Mutations in a minibinder against Methylosinus cytochrome c

The target is cytochrome c from Methylosinus.

Target sequence: MRWRVAGFAALCLFVSSVATRGEDADRRVAIVLTAEEKAFVLGQMRLFVESIERIVSSLAAGDRTTAAEAAAARGGKRFQAENVMPATLGAKFPEMWRSFGQPMRKGFDELADGLAQGEPESRALARLGETMRNCVSCHQSYRIIDARD

Starting minibinder: MSEREEMKARVRRARSEIQKEMKRARKRREERKRELEEDEDDDELLRELEEDDEMYEHLQQVRRNQRAFVRLWLEEEQGDYPDLDDEDEEEDEQ

This is the structural model for those sequences.
């Protein structure tokens, strides 16, 4: 017997410095929306996902007409004419809209116009990529939370 | 199919089309590089090579932006996120 097991009475100070997972490291600006406003925003995000897929698929098929229409459907001209934004939402985040929303929708209009005017596919993809930077920048800057949740 | 499942399917379809087009652009690039070995001063082939490189670069940007968009927004706000681990199947740069 060369080793002995000494019983250590470990005095455990129960103050564990548990880094609580409750501390939010997310530095994005919280956007507080009602359920109706959130439903509208999520519906718009679904339409963007659909339109981006349609643009890419149509360009891959050589169908510039369908690609241009899918881009125009997300453009600012169409969005303004449809006038579907909840009135309460438009006043909440004018900086988000001005900095990212409007440039994004203008980018989709320019993409549609360029495709209709016969610009090369590689240039159309450049416009799509640039337009989508507005999506990324907004999502890196803001997050949505429910009112009272 | 639920609304969430439809959204995931569209994200996967767009990613698949982007990846197919990137592979096509890469294959055209390799063929043009081989043709240039026979005529290094073929200006049309050089221009076509540049166009394929631009196409590939722009497709990469669209793919990155789609992934960032979907990951940051839909995962957090929807509570479910399509598996977009891009390029587990990505061909290595040969």
């Amino acid at each position: 017997m060369r080793w002995r097991v000494a019983g250590f009475a470990a005095l455990c100070l129960f103050v564990s410095s548990v880094a609580t997972r409750g501390e939010d490291a997310d530095r994005r600006v919280a956007i507080v929306l009602t359920a109706e406003e959130k439903a509208f925003v999520l519906g718009q995000m679904r339409l963007f996902v659909e339109s981006i897929e349609r643009i890419v698929s149509s360009l891959a098929a050589g169908d510039r007409t369908t690609a241009a229409e899918a881009a125009a459907a997300r453009g600012g001209k169409r969005f303004q004419a449809e006038n579907v934004m909840p009135a309460t939402l438009g006043a909440k985040f004018p900086e988000m809209w001005r900095s990212f929303g409007q440039p994004m929708r203008k980018g989709f209009d320019e993409l549609a116009d360029g495709l209709a005017q016969g610009e090369p596919e590689s240039r159309a993809l450049a416009r799509l990529g640039e337009t989508m930077r507005n999506c990324v920048s907004c999502h890196q800057s803001y997050r949505i939370i429910d009112a009272r949740d | 199919m639920s609304e969430r499942e439809e959204m995931k399917a569209r994200v996967r379809r767009a990613r698949s089309e982007i990846q197919k087009e990137m592979k096509r652009a890469r294959k055209r690039r390799e063929e043009r590089k081989r043709e240039l070995e026979e005529d290094e001063d073929d200006d049309e082939l050089l221009r076509e090579l540049e166009e394929d490189d631009e196409m590939y670069e722009h497709l990469q940007q669209v793919r990155r932006n789609q992934r960032a968009f979907v990951r940051l927004w839909l995962e957090e706000e929807q509570g479910d996120y399509p598996d977009l681990d891009d390029e587990d199947e990505e061909e290595d740069e040969q």

All structures and outcomes here come from computational prediction, not from measurement.

1. The first candidate carries R13Y and A68I. In the starting binder, Arg13 on helix 1 forms a salt bridge with target Glu53, and Ala68 on helix 2 touches target Val136. The pair is expected to reduce affinity greatly. Both new side chains keep their partners, but tyrosine cannot make the salt bridge, and binder Arg10 also loses its bridge to Glu53. Lost charge pairing may be responsible, although the mutations are not separated. The starting design remains the current lead.

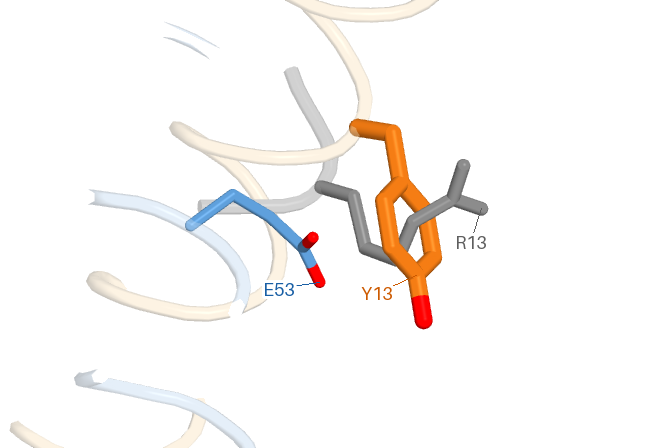
R13Y beside target Glu53, with the old side chain in gray, the new one in orange and the target in blue. Only one of the repeated predictions is pictured each time, with dashes for its possible hydrogen bonds; some don't hold up in repeat predictions, and the text doesn't count them.

2. E77V replaces a glutamate that only grazes target Leu42. The candidate underperforms in silico and is dropped. Valine does settle against Leu42, a seemingly suitable nonpolar pairing, so the contacts do not explain the loss.

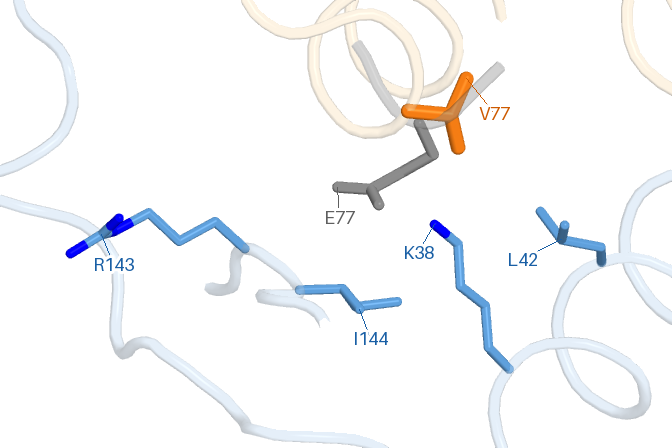
E77V with target Lys38, Leu42, Arg143 and Ile144.

3. L72I and E77S alter a leucine resting on target His139 and the glutamate near target Leu42. A large drop in affinity is expected, and neither is kept. Both positions retain their contacts, while helix 1 loses some packing on target Glu53 and Ser57. Isoleucine, branched close to the backbone, may fit the helix less well, but the cause is unclear.

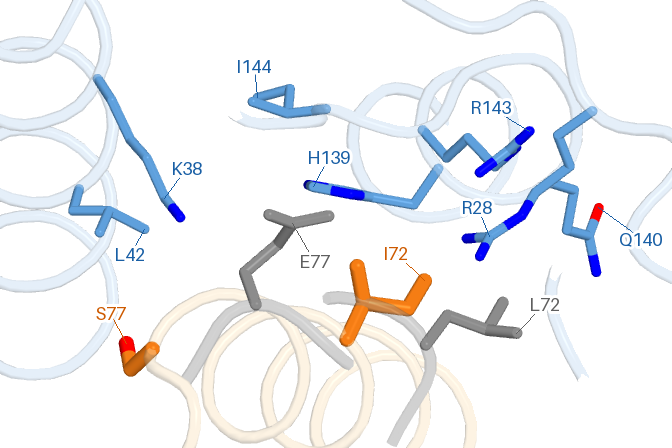
L72I and E77S with target residues including Leu42 and His139.

4. R13W and L72D replace the binder's partners for target Glu53 and His139, respectively. This candidate falls far behind the current lead in silico, and no reliable binding pose emerges. Losing a salt bridge or putting charge at a packing site could each account for this.

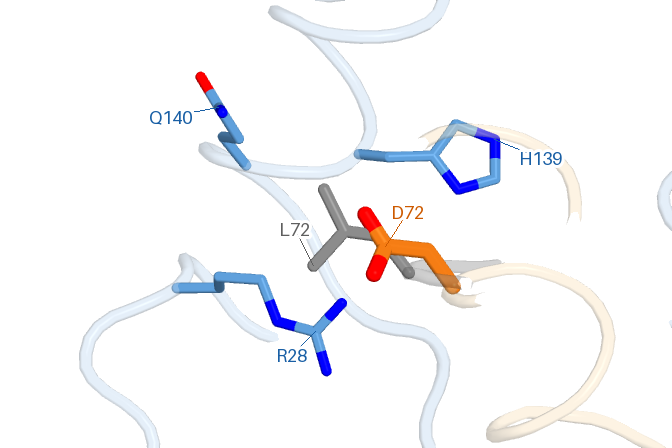
L72D with target Arg28, His139 and Gln140.

5. E54F changes a residue that skims target Ser122, and F69R changes a ring lying against target Met45, Val49, Cys135 and His139. Together they are expected to reduce affinity sharply and are discarded. The binder's placement becomes uncertain, plausibly because arginine brings charge into a largely hydrophobic patch.

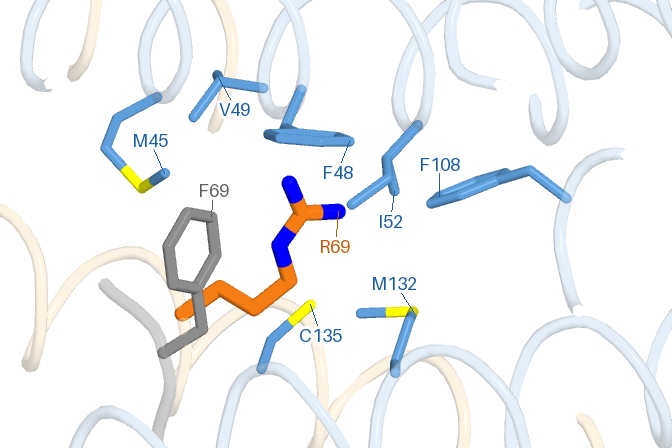
F69R, with the variant superimposed on the earlier design's pose, among target residues including Met45, Phe48, Val49 and Cys135.

6. V62M, at a valine touching target Leu128, is combined with L72D, at the leucine on target His139. The candidate underperforms badly in silico and is set aside. Its complex cannot be modelled with confidence. The recurrence of L72D casts suspicion on aspartate without clearing methionine.

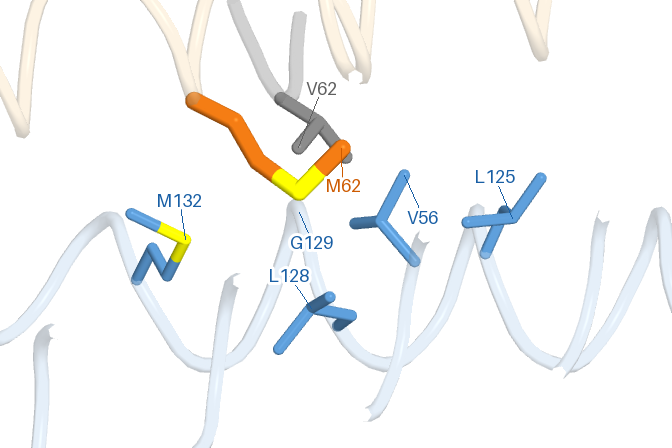
V62M with target Val56, Leu125, Leu128, Gly129 and Met132.

7. H58L and L72S replace a histidine spanning target Ser122, Leu125 and Ala126 and the leucine on target His139. Expected affinity falls steeply, so the current lead stands. No dependable pose is found. Every candidate lacking binder Leu72 has fared poorly, suggesting that its shape and hydrophobicity matter, although each carries a second mutation.

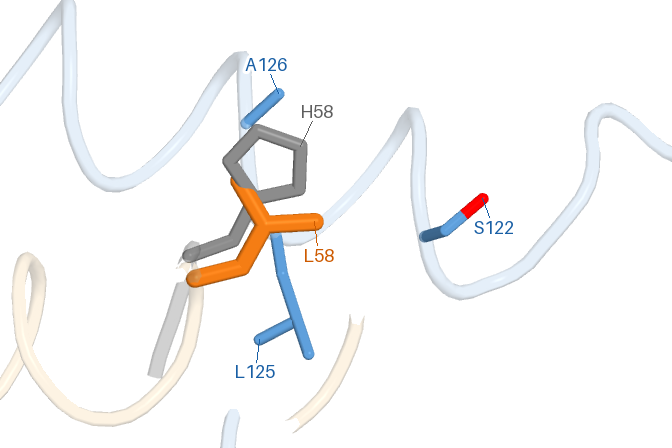
H58L with target Ser122, Leu125 and Ala126.

8. V11I enlarges a side chain that scarcely reaches target Val49. Affinity is expected to stay about the same, and valine is retained. Isoleucine makes fuller contact with Val49, but one extra carbon apparently buries too little surface to matter.

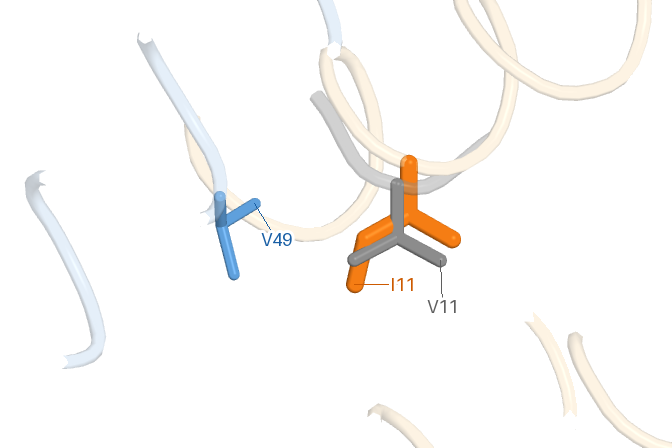
V11I beside target Val49.

9. E3A removes a glutamate paired with target Arg46, while E21R reverses the charge of one that touches target Ala60 near the like-charged target Glu121. The candidate ties with the current lead in silico and is not adopted. Ala3 has no stable contact, whereas Arg21 forms a salt bridge with Glu121. One bridge may offset the other, or neither may count for much.

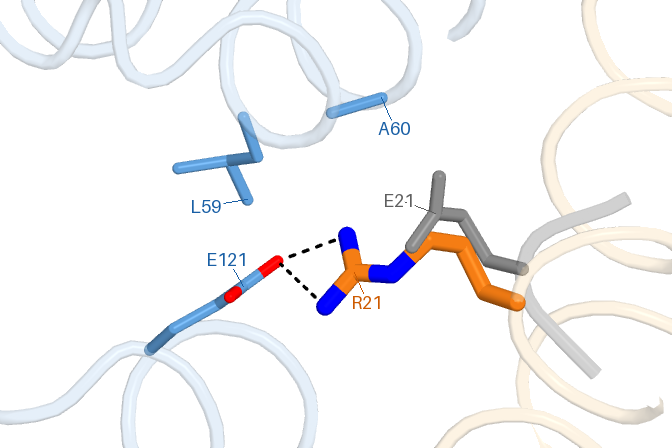
E21R with target Leu59, Ala60 and Glu121.

10. R10N replaces an arginine that lies on target Glu50 and pairs with Glu53, and F69Y adds a hydroxyl to the ring facing target Met45, Val49, Cys135 and His139. The combination strongly underperforms in silico and goes no further. With no trustworthy pose, either lost charge pairing or a buried hydroxyl could be the cause.

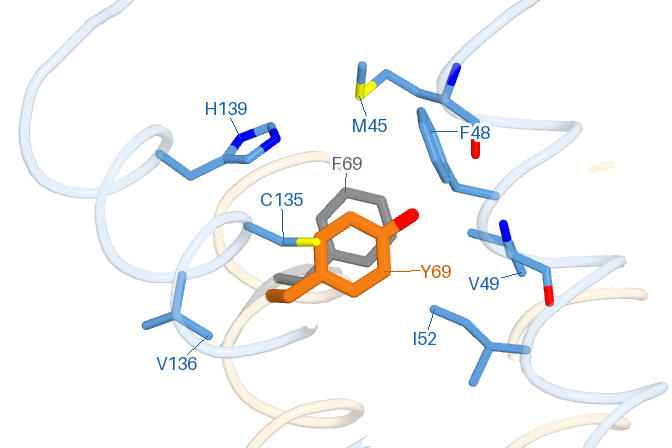
F69Y among target residues including Met45, Val49, Cys135 and His139.

11. H58W alone changes the histidine on target Ser122, Leu125 and Ala126. It is expected to reduce affinity greatly, and histidine stays. The model no longer places the binder reliably, suggesting that tryptophan is too bulky or too nonpolar for this site.

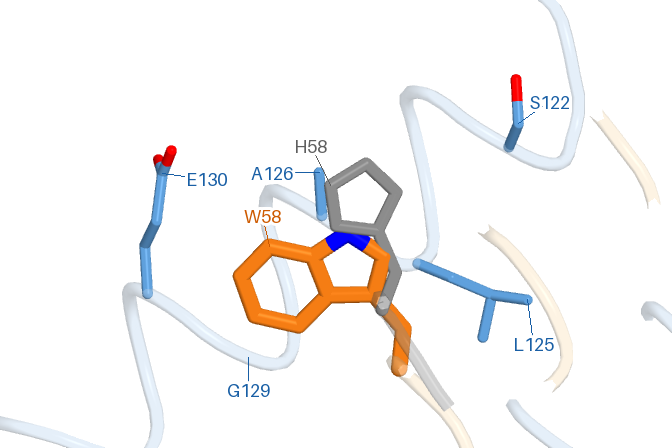
H58W with target Ser122, Leu125, Ala126, Gly129 and Glu130.

12. E76L replaces a glutamate that forms a salt bridge with target Arg28. The candidate outperforms the starting design in silico and becomes the current lead. Leu76 nestles against target Lys38, Leu42, Met45 and Ile144, while binder Glu75 takes over the bridge. The gain probably comes from covering a nonpolar patch without giving up the charge pair.

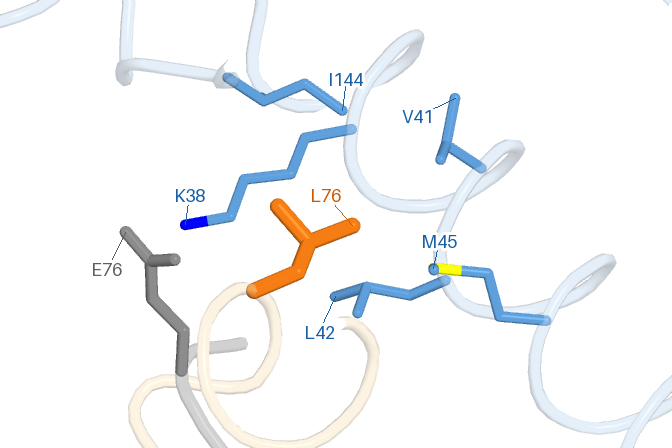
E76L, with the old binder superimposed on the new pose, among target Lys38, Val41, Leu42, Met45 and Ile144.

13. E3Q neutralizes the partner of target Arg46, and N65L replaces an asparagine that hydrogen-bonds to the backbone of target Gly129 and touches Met132 and Val136. A severe reduction in affinity is expected, so both are rejected. The pose is unresolved. Since an earlier candidate tolerates losing binder Glu3, the likelier cause is that leucine cannot supply the hydrogen bond.

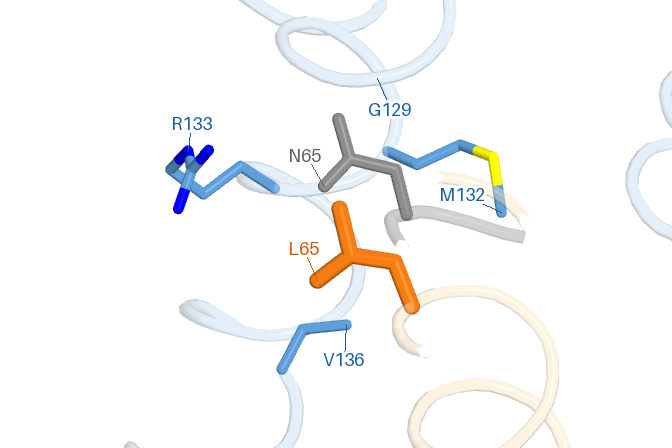
N65L with target Gly129, Met132, Arg133 and Val136.

14. K23A alters a lysine with no lasting target contact, and Q61E a glutamine resting on target Gly129. The pair is expected to enhance affinity, and both enter the current lead. Glu61 keeps that contact and adds a salt bridge with target Arg133, while Ala23 remains unengaged. The bridge is the likely explanation, though it is not tested alone.

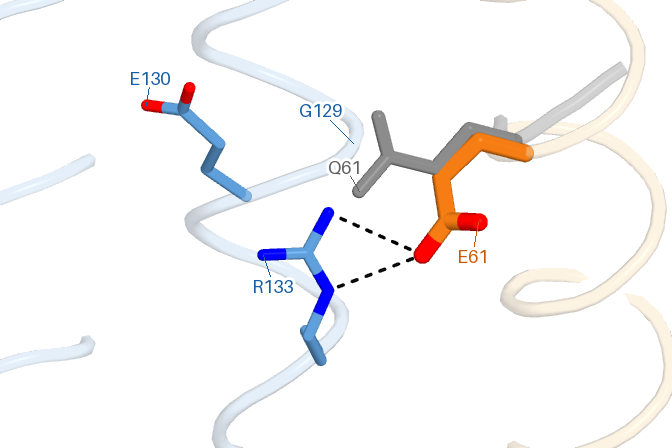
Q61E with target Gly129, Glu130 and Arg133.

15. E21L changes the glutamate on target Ala60 near Glu121, and M55S shortens a methionine touching target Glu121 and Ser122. Outperforming its parent in silico, this candidate becomes the current lead. Leu21 covers target Val56, Leu59 and Ala60, and Ser55 stays on Ser122. Binder Arg24 gains a hydrogen bond to the Ala60 backbone, and binder Arg28 pairs with Glu121. Nonpolar packing and better charge matching may both help, but neither mutation can be credited separately.

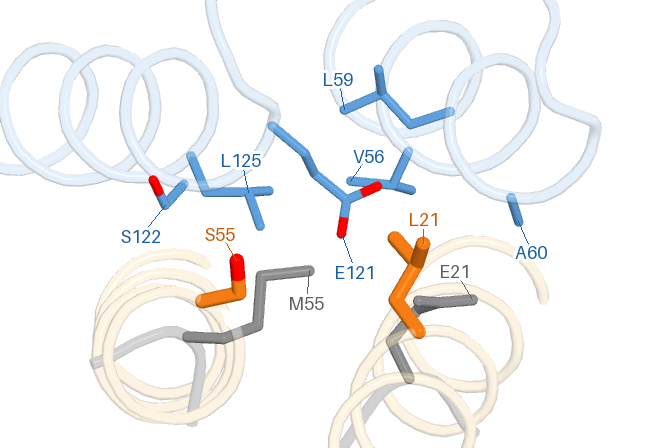
E21L and M55S with target Val56, Leu59, Ala60, Glu121, Ser122 and Leu125.

16. E54L and H58N replace the glutamate skimming target Ser122 and the histidine now on target Leu125 and Ala126. Expected affinity is essentially unchanged, and the current lead stays. Leu54 remains peripheral, while Asn58 preserves the packing and hydrogen-bonds to the Ser122 backbone. A compact polar residue seems able to stand in for histidine.

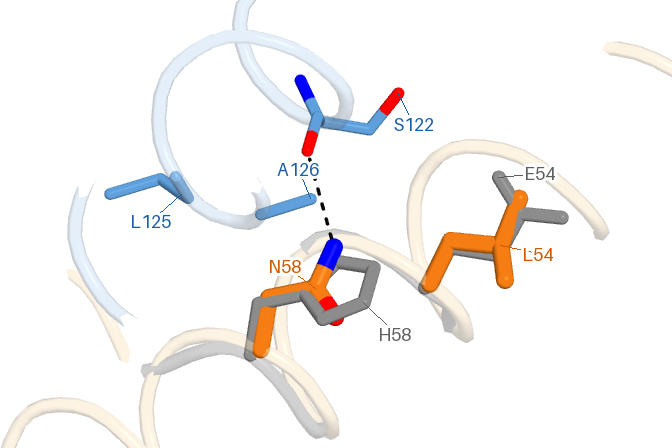
H58N and E54L with target Ser122, Leu125 and Ala126.

17. H58L, now on its own, replaces the same histidine on target Leu125 and Ala126. It underperforms by a wide margin in silico and is dropped. Leu58 instead meets target Gly129, Glu130 and Arg133, and binder Ser55 and Glu61 lose their packing on target Ser122 and Gly129. The helix appears to shift, hinting that a polar residue here helps to align it.

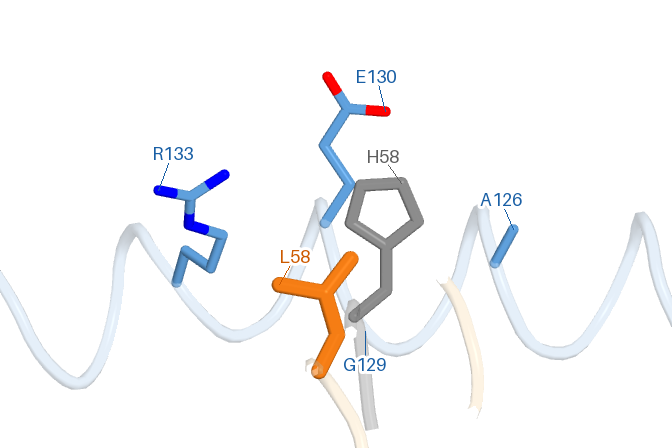
H58L, with the old binder superimposed on the new pose, beside target Ala126, Gly129, Glu130 and Arg133.

18. E17G removes a side chain lying on target Val56 and Ser57. The candidate roughly matches the current lead in silico and is not carried forward. Gly17 makes only glancing contact, but binder Lys20 now reaches target Ala60. The glutamate probably contributes little, or small rearrangements compensate for its loss.

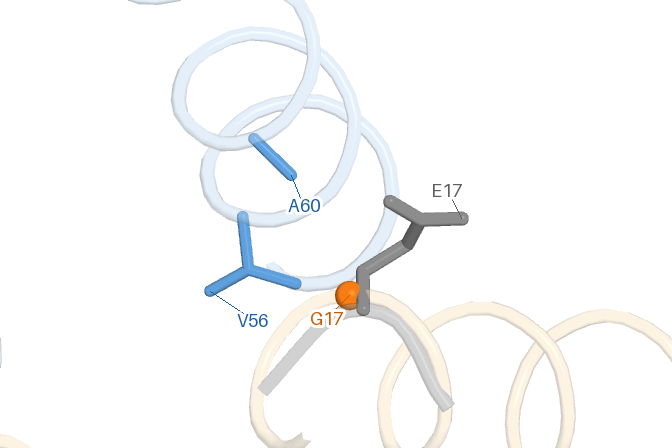
E17G, with the old binder superimposed on the new pose, near target Val56 and Ala60.

The best design overall is candidate 15, which carries E21L, K23A, M55S, Q61E and E76L. It far outperforms the starting design in silico, and its interface is predicted with confidence.

Final sequence: MSEREEMKARVRRARSEIQKLMARARKRREERKRELEEDEDDDELLRELEEDDESYEHLQEVRRNQRAFVRLWLELEQGDYPDLDDEDEEEDEQ

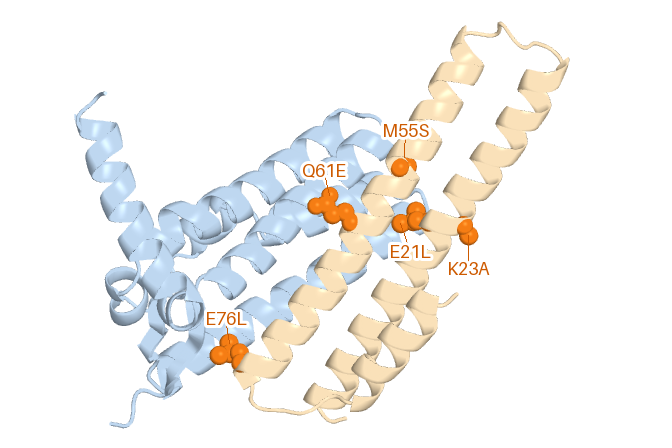
The final complex, with the target in pale blue, the binder in pale orange and the side chains that differ from the start as orange spheres.

Against this target, the predictions favor two binder helices that cover its nonpolar surfaces. Binder Phe69 sits on target Met45, Phe48, Val49 and Cys135, flanked by Val62 on target Leu128 and Met132, Leu72 on target Val136 and His139, and Trp73 on target Met45. Leucine at binder position 76 extends this coverage to target Leu42 and Ile144, the only gain traced to a single mutation. Leucine at 21, introduced with serine at 55, covers target Val56, Leu59 and Ala60 at the other end.

Around that core, the predictions favor binder arginines at 10 and 13 facing target Glu53, glutamate at 61 facing target Arg133, and asparagine at 65 reaching the target backbone at Gly129. Binder position 58 suits a modestly sized polar residue, histidine or asparagine. The clearest things to avoid are leucine or tryptophan at 58 and, less severely, valine at 77. Replacing binder Arg10, Arg13, Asn65, Phe69 or Leu72 also looks unfavorable, though that evidence comes only from paired mutations.